# A helical minibinder against an FMN reductase-like protein

The binder covers a patch of loops and helix on an NADPH-dependent FMN reductase-like domain-containing protein from Bacillota, a surface that mixes nonpolar, polar and charged side chains.

Target sequence: MKVVAINGSPRKGGNTAQCLEVMAKEFEREGIEFEVLQPGANVKPCMACYHCLNTGSLHCVQTSDMVNEIIDKCIEADGIVLASPVYHGGIAGSMKCVLDRLMLAAGCGDNQLHHKVGAALCTLRRSGGMETYQQLLGTMDAMEMLIVTSDYWGAVHGADPGEVQQDTEGLEVVAKLARNIAWTVKVIDAAKGKIDPPETHKRTFTNFIR

Starting binder: PKDEDKDVNSLAKAFAPLSPEQLKESFDDLLNATGDKEIVKKVLDRLIKNYGKDDKDVIKHVEEKLA

Computed backbone of the complex, before any changes:
Amino acid sequence: MKVVAINGSPRKGGNTAQCLEVMAKEFEREGIEFEVLQPGANVKPCMACYHCLNTGSLHCVQTSDMVNEIIDKCIEADGIVLASPVYHGGIAGSMKCVLDRLMLAAGCGDNQLHHKVGAALCTLRRSGGMETYQQLLGTMDAMEMLIVTSDYWGAVHGADPGEVQQDTEGLEVVAKLARNIAWTVKVIDAAKGKIDPPETHKRTFTNFIR
Amino acid sequence: PKDEDKDVNSLAKAFAPLSPEQLKESFDDLLNATGDKEIVKKVLDRLIKNYGKDDKDVIKHVEEKLA
Repeated sequence: MKVVAINGSPRKGGNTAQCLEVMAKEFEREGIEFEVLQPGANVKPCMACYHCLNTGSLHCVQTSDMVNEIIDKCIEADGIVLASPVYHGGIAGSMKCVLDRLMLAAGCGDNQLHHKVGAALCTLRRSGGMETYQQLLGTMDAMEMLIVTSDYWGAVHGADPGEVQQDTEGLEVVAKLARNIAWTVKVIDAAKGKIDPPETHKRTFTNFIR
Repeated sequence: PKDEDKDVNSLAKAFAPLSPEQLKESFDDLLNATGDKEIVKKVLDRLIKNYGKDDKDVIKHVEEKLA
């Protein structure tokens, strides 16, 4: 079983990456493959060309960044972790660019993300943790993902790189989140052939403006 | 437009506001993503016909890639 994380931080080796390292140790103990993908700052926004939907290719037409690799890894995974630093009360801007293209290409047509385990965490120095955490959860909510939580909100405090290591309460929340993810993906796997998931249907689209 | 032209029309519409430099990159992306020289040519032709986007450097760039 495999979990992938998207690290939305533009900084290499920052606080978000260190939180994901705590998760990696827990996943190793649980026998879960874990891969962290960090697209960096150079992510183009969605052009709203709809090529991905019109062709059903599951890929964005923009090929110069990591987004198509992220799409493939998310489709393959049993669980997806969305992790971002807090930038001005929300997710990092480059992370939003990733999520717009991922969710359109893989989620809005024949939804490849449905029933995957989803989890979120953010890192911050002062304010905006709840807003950012909720933005990450809302992204997964729209894709019929199975959201897994820890025993508290996934916000870990630190300003400079490495300072999250001093937030022992926050790191415990992250470790427990990883254990709950691992348990949930195993539960879903064990239920195969015993409990049928709800049937997928083609969603009705409406436009109320006439 | 015809149903088979839907993707071509949507791409041309999305490309229309782009600068010449962005257009060159976007046509390179389109060729790389599809591997289909005919769709690239159709999008360029539609961009010119429907949006008047006939920049000589963009056309030359795309035609060189299609050669």

The binder's first helix lies against target M47, C49, H51 and N54, while its second meets target K44, V61, Q62 and T63. All structures and binding outcomes here come from computation, not measurement. Each mutant is made from, and compared with, the best design so far, called the reference.

## E25D+N32Q

On the binder's second helix, E25 forms a salt bridge with target K44, and N32 hydrogen-bonds to target T63. Shortening the first and lengthening the second gives a poorer predicted binder with no reliable placement. Both functional groups survive, which suggests that reach matters.

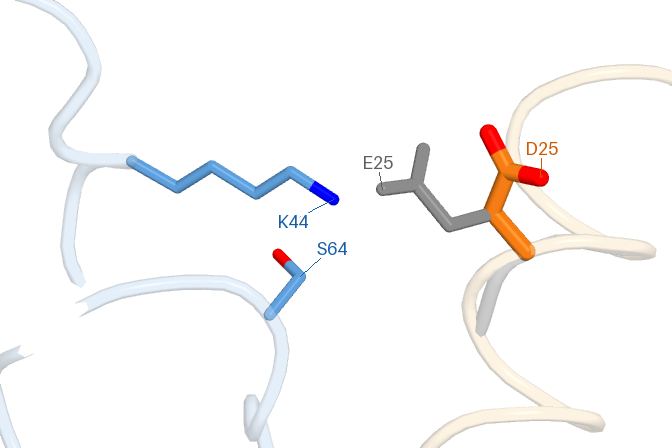
E25D near target K44 and S64, overlaid on the reference pose, with the old side chain gray, the new orange and target residues blue. Each close-up shows one of several predicted models, with close polar atoms joined by dashes; only those that persist from model to model count as bonds in the text.

## D7L+A14D+E25L+T34H

Binder D7 hydrogen-bonds to target H51, A14 rests against target C49, E25 pairs with target K44, and T34 grazes target H51. The edits are expected to reduce affinity greatly. No dependable pose emerges; the lost bridging acid and a new charge beside the cysteine are both plausible causes.

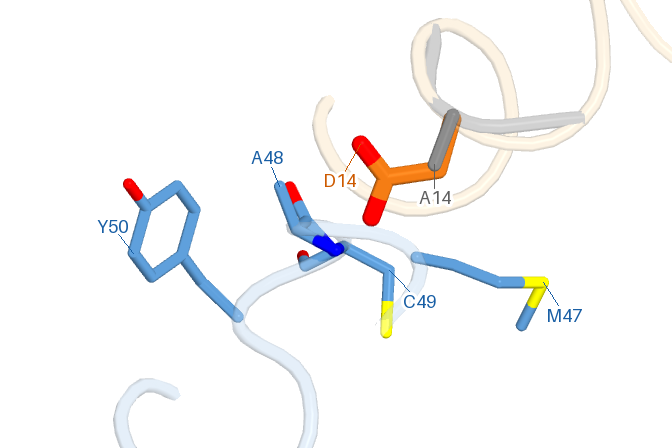
A14D beside target M47, A48, C49 and Y50, overlaid on the reference pose.

## K6R+S10N+E25F+D29E

Binder K6 leans on target N54, and S10 brushes target C49 and N54. E25 bridges to target K44, while D29 contacts target Q62 and hydrogen-bonds to T63. This is a far poorer predicted binder, of uncertain placement, perhaps partly because phenylalanine cannot form the salt bridge.

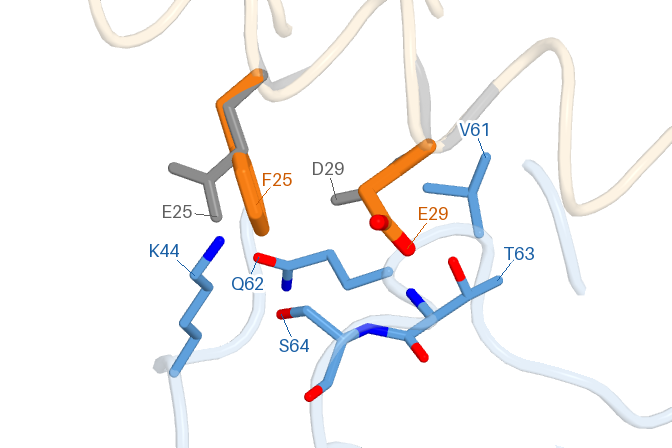
D29E and E25F on the reference pose, with target K44 and V61 through S64.

## D7Y+N50K

Binder D7 lies against target H51 and N54, hydrogen-bonding to the histidine; N50, on the third helix, has no lasting target contact. The mutant is a far better predicted binder and becomes the reference.

Y7 keeps the aspartate's contacts and also reaches target T55. Binder S10 gains a hydrogen bond to the target C49 backbone and D29 now meets target V61, although target T63 loses its bond to N32 and its backbone bond to D29. The tyrosine probably helps by adding a broad ring while still hydrogen-bonding, but neither edit is tested alone.

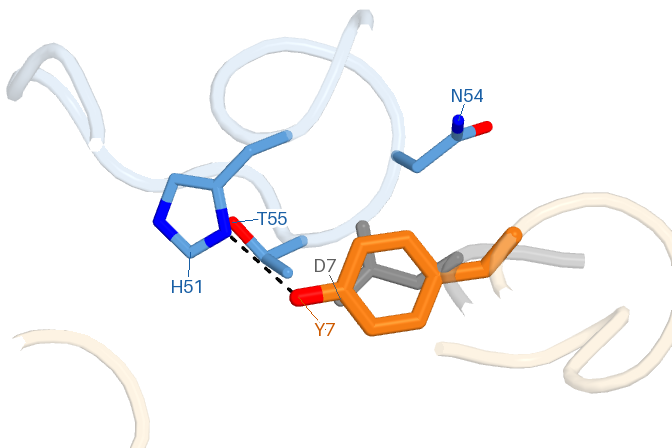
D7Y with target H51, N54 and T55.

## K6R+Y7R

Binder K6 only brushes target N54, whereas Y7 covers target H51, N54 and T55. Two arginines here are expected to reduce affinity sharply. The pose is unresolved, but a flexible cation may be a poor substitute for the ring.

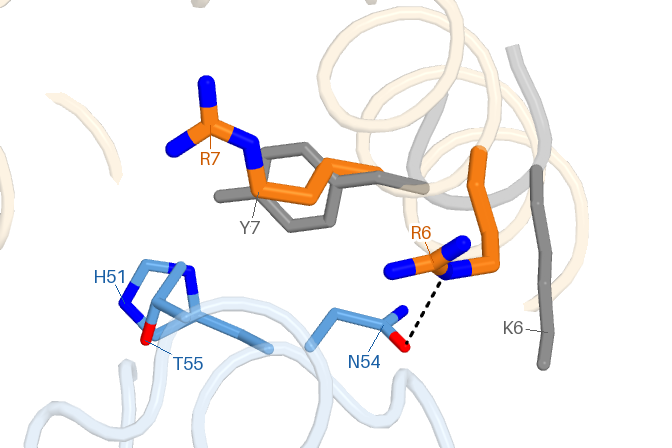
Y7R and K6R with target H51, N54 and T55.

## Y7D+S10N+L18K+K50N

Binder Y7, bonded to target H51, and the noncontacting K50 revert. Also changed are S10, bonded to the target C49 backbone, and loop residue L18, which skims target M47. A far poorer predicted binder results.

The binder shifts. D7 still bonds to target H51 but no longer packs against it or T55, N10 lacks the backbone bond, and D29 leaves target V61. Thinner packing is a likely cause.

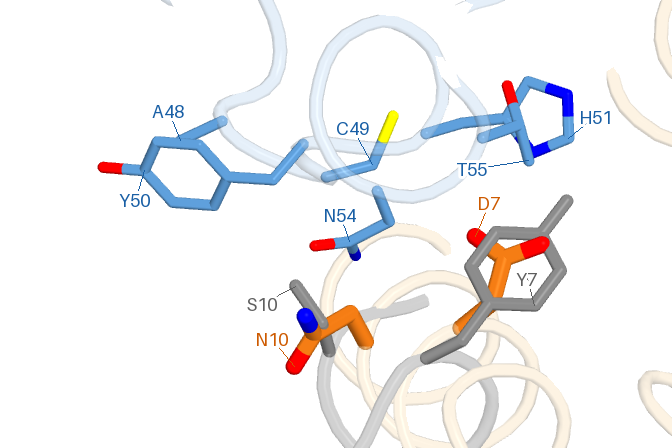
Y7D and S10N with target A48 through H51, N54 and T55.

## P1M+P17G+E25K+D29E

In the binder's loops, P1 grazes target N54 and T55, and P17 makes no regular contact. E25 pairs with target K44, and D29 meets target V61 through T63. This is a much poorer predicted binder, without a settled pose. K25 would plausibly repel the target lysine.

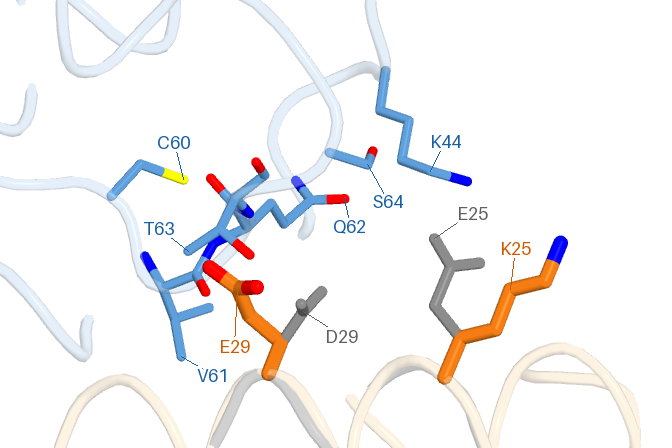
D29E and E25K on the reference pose, with target K44 and C60 through S64.

## K6N+L18R+D29P+A33G

Binder K6 and L18 lightly touch target N54 and M47, respectively; D29 and A33 both rest on target V61, with D29 also bonded to T63. The edits are expected to reduce affinity greatly. No reliable complex is modelled, and proline and glycine may destabilize the second helix.

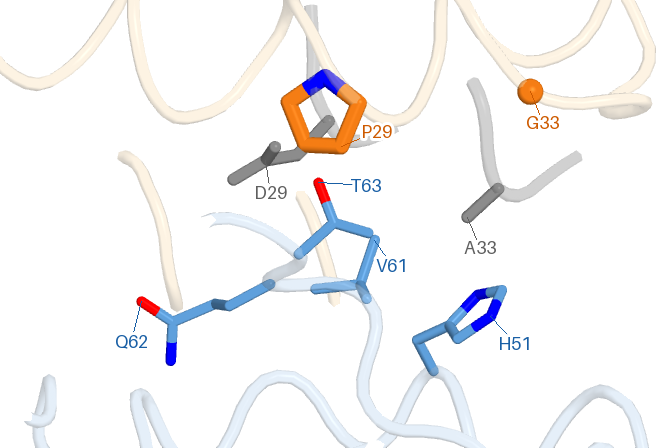
D29P and A33G on the reference pose, with target H51, V61, Q62 and T63.

## S10Q+K13R+L23R+D29E

Binder S10 bonds to the target C49 backbone, while D29 lies on target V61 and Q62 and bonds to T63. K13 and L23 have no persistent target contacts. The combination is expected to enhance affinity and becomes the reference.

Q10 lies against target Y50 and hydrogen-bonds to N54. E29 keeps the aspartate's packing and bonds to the target T63 backbone, although A33 loosens from target V61. Neither arginine engages the target, so the longer reach at 10 and 29 is the likelier explanation. D29E is evidently acceptable here, with E25 intact.

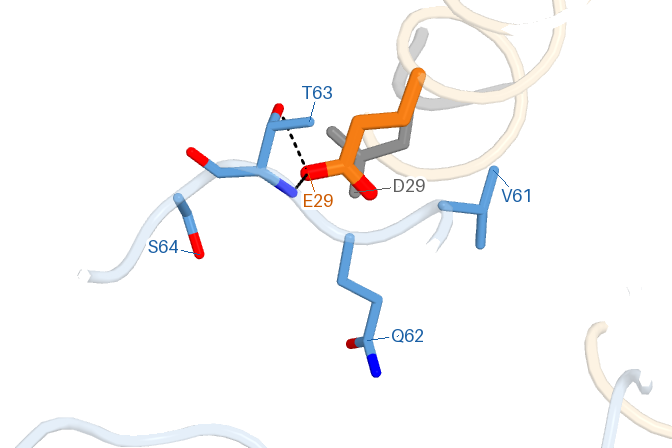
D29E with target V61, Q62, T63 and S64.

## Q10F+E29Q

Binder Q10 spans target Y50 and N54, and E29 bonds to the target T63 backbone. Replacing both yields a far poorer predicted binder that cannot be placed with confidence. Phenylalanine's bulk, its inability to hydrogen-bond, or the lost charge at 29 could be responsible.

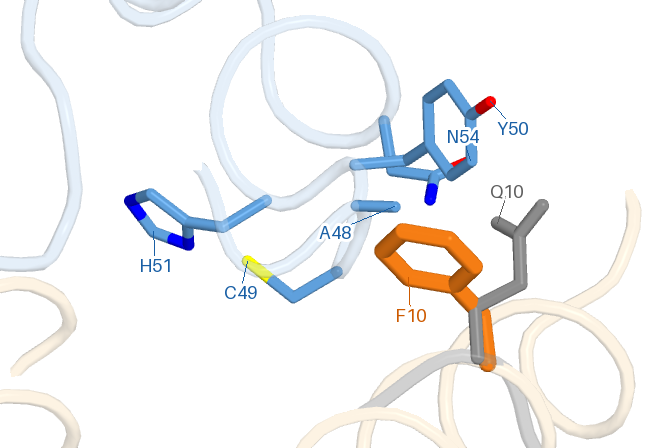
Q10F on the reference pose, with target A48 through H51 and N54.

## K2M+Y7L+E25R+A33S

Binder K2 grazes target N54, and A33 grazes target H51 and V61; Y7 bonds to target H51, and E25 pairs with target K44. These edits are expected to reduce affinity steeply. Placement is uncertain, but removing both the ring and the bridging acid probably weakens the hold of both helices.

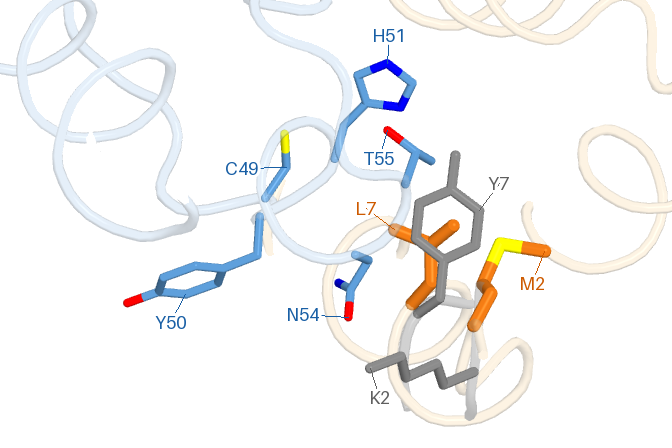
Y7L and K2M on the reference pose, with target C49 through H51, N54 and T55.

## Q10M+S26V

Binder Q10 contacts target Y50 and N54, while S26, on the second helix, just reaches target M47. The mutant is a poorer predicted binder. M10 retains the packing on target Y50 but loses the hydrogen bond to N54, and V26's closer contact with target M47 apparently fails to compensate.

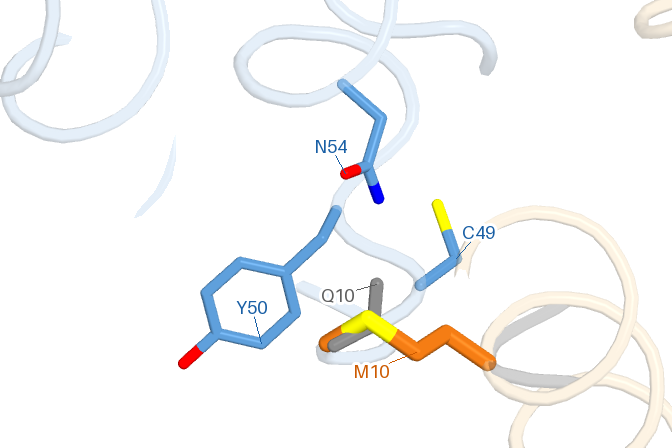
Q10M with target C49, Y50 and N54.

## Q10E+S26A

Binder Q10, bonded to target N54, becomes an acid, and S26, at the edge of target M47, loses its hydroxyl. The pair is expected to reduce affinity. E10 keeps the glutamine's contacts and A26 loses only a marginal one, so contacts explain little; the added charge may be unfavorable.

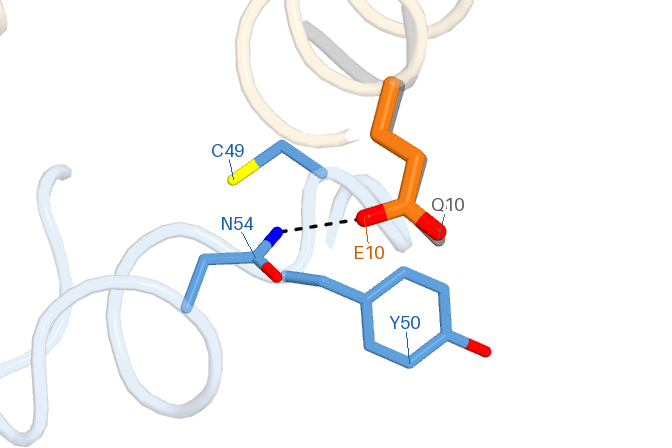
Q10E with target C49, Y50 and N54.

## Q10E+L11F+E25K+K49E

Binder Q10 meets target Y50 and N54, L11 sits on target C49, and E25 bridges to target K44; K49 has no steady partner. The result is a far poorer predicted binder with no clear pose. Charge reversal at 25 is again a suspect, as is crowding at 11.

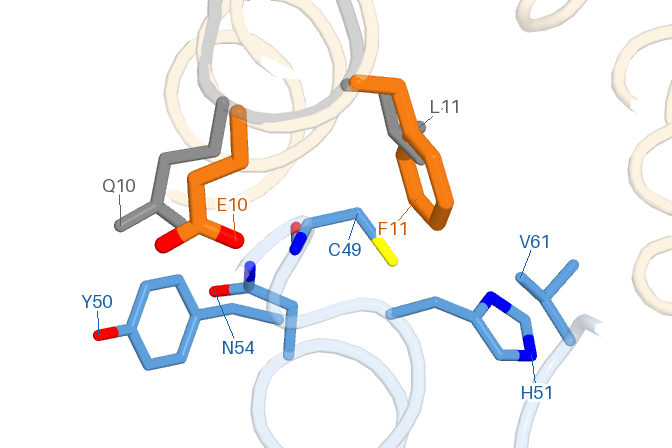
Q10E and L11F on the reference pose, with target C49 through H51, N54 and V61.

## L11W+F15V

On the binder's first helix, L11 and F15 cover target C49 and M47, respectively. Enlarging one and shrinking the other is expected to reduce affinity greatly.

W11 touches target M47, C49, H51 and V61, and A33 regains target V61. However, V15 makes no stable contact, L30 leaves target V61, and E29 loses its bond to target T63. The tryptophan's extra contacts seem not to repay these losses.

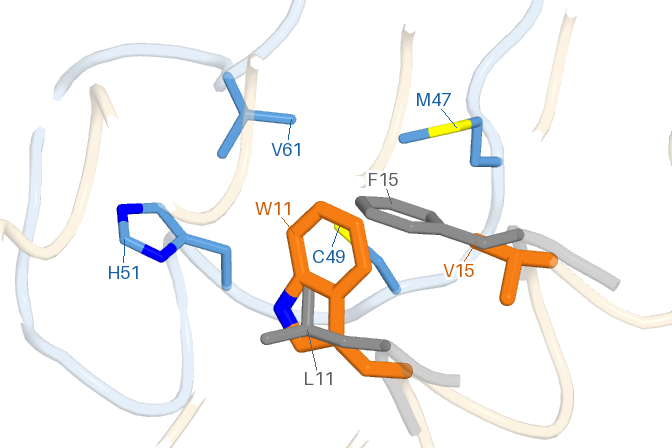
L11W and F15V with target M47, C49, H51 and V61.

## P1I+L11K+A14L+L30K

Binder P1 rests on target N54, L11 on target C49, A14 on target M47 and C49, and L30 on target V61. This mutant is a much poorer predicted binder and lacks a trustworthy pose. The lysines probably put charge into nonpolar packing, and L14 may be too large.

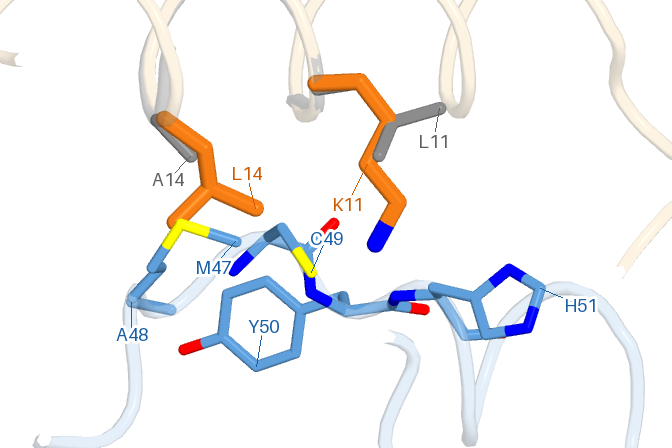
A14L and L11K on the reference pose, with target M47 through H51.

## L11Y+L30W

The binder leucines against target C49 and V61 become aromatic. The change is expected to reduce affinity sharply and leaves the pose undetermined. Larger rings may not fit where the leucines do.

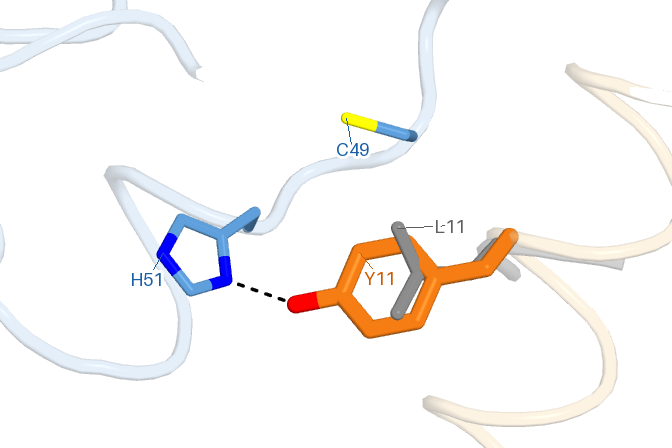
L11Y on the reference pose, with target C49 and H51.

## E29Q+A33I

Binder E29 lies along target V61 through T63, and A33 skims target H51 and V61. A far poorer predicted binder emerges, with no assured placement. Both mutants carrying E29Q fare badly, hinting that the charge matters, although isoleucine could also crowd the interface.

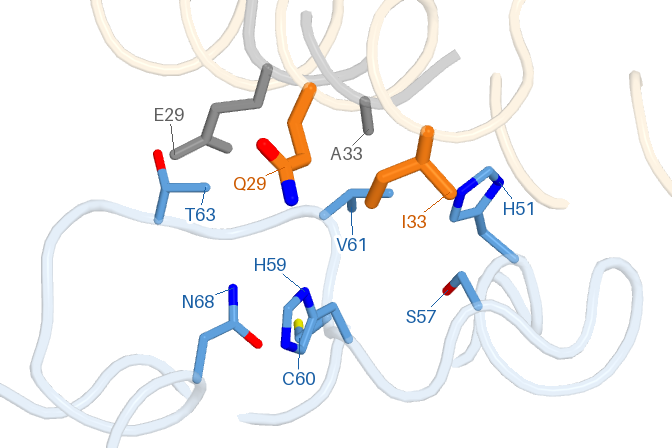
E29Q and A33I on the reference pose, with target residues including H51, V61 and T63.

## What the target wants

The best design carries D7Y+S10Q+K13R+L23R+D29E+N50K. It is a far better predicted binder than the start, with a confidently modelled interface.

Final binder: PKDEDKYVNQLARAFAPLSPEQRKESFDELLNATGDKEIVKKVLDRLIKKYGKDDKDVIKHVEEKLA

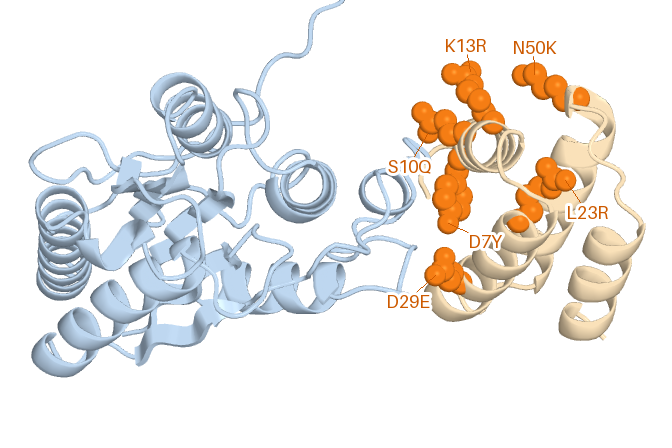
The final complex, with the target pale blue, the binder pale orange and side chains that differ from the start as orange spheres.

On the binder's first helix, the predictions favor tyrosine at 7, covering target H51, N54 and T55, and a long neutral amide at 10, spanning target Y50 and N54. On the second, they favor glutamate at 25 for target K44 and glutamate at 29 for the target T63 backbone. Between these polar contacts they favor a fitted nonpolar surface: binder L11, A14, F15 and L18 over target M47 and C49, and binder L30 against target V61.

The predictions disfavor mutants that remove the acid at 25 or 29, lose the ring at 7 or 15, place charge or extra bulk at 11 and 30, or put helix breakers in the second helix. Because every mutant combines edits, these preferences for individual positions remain inferences.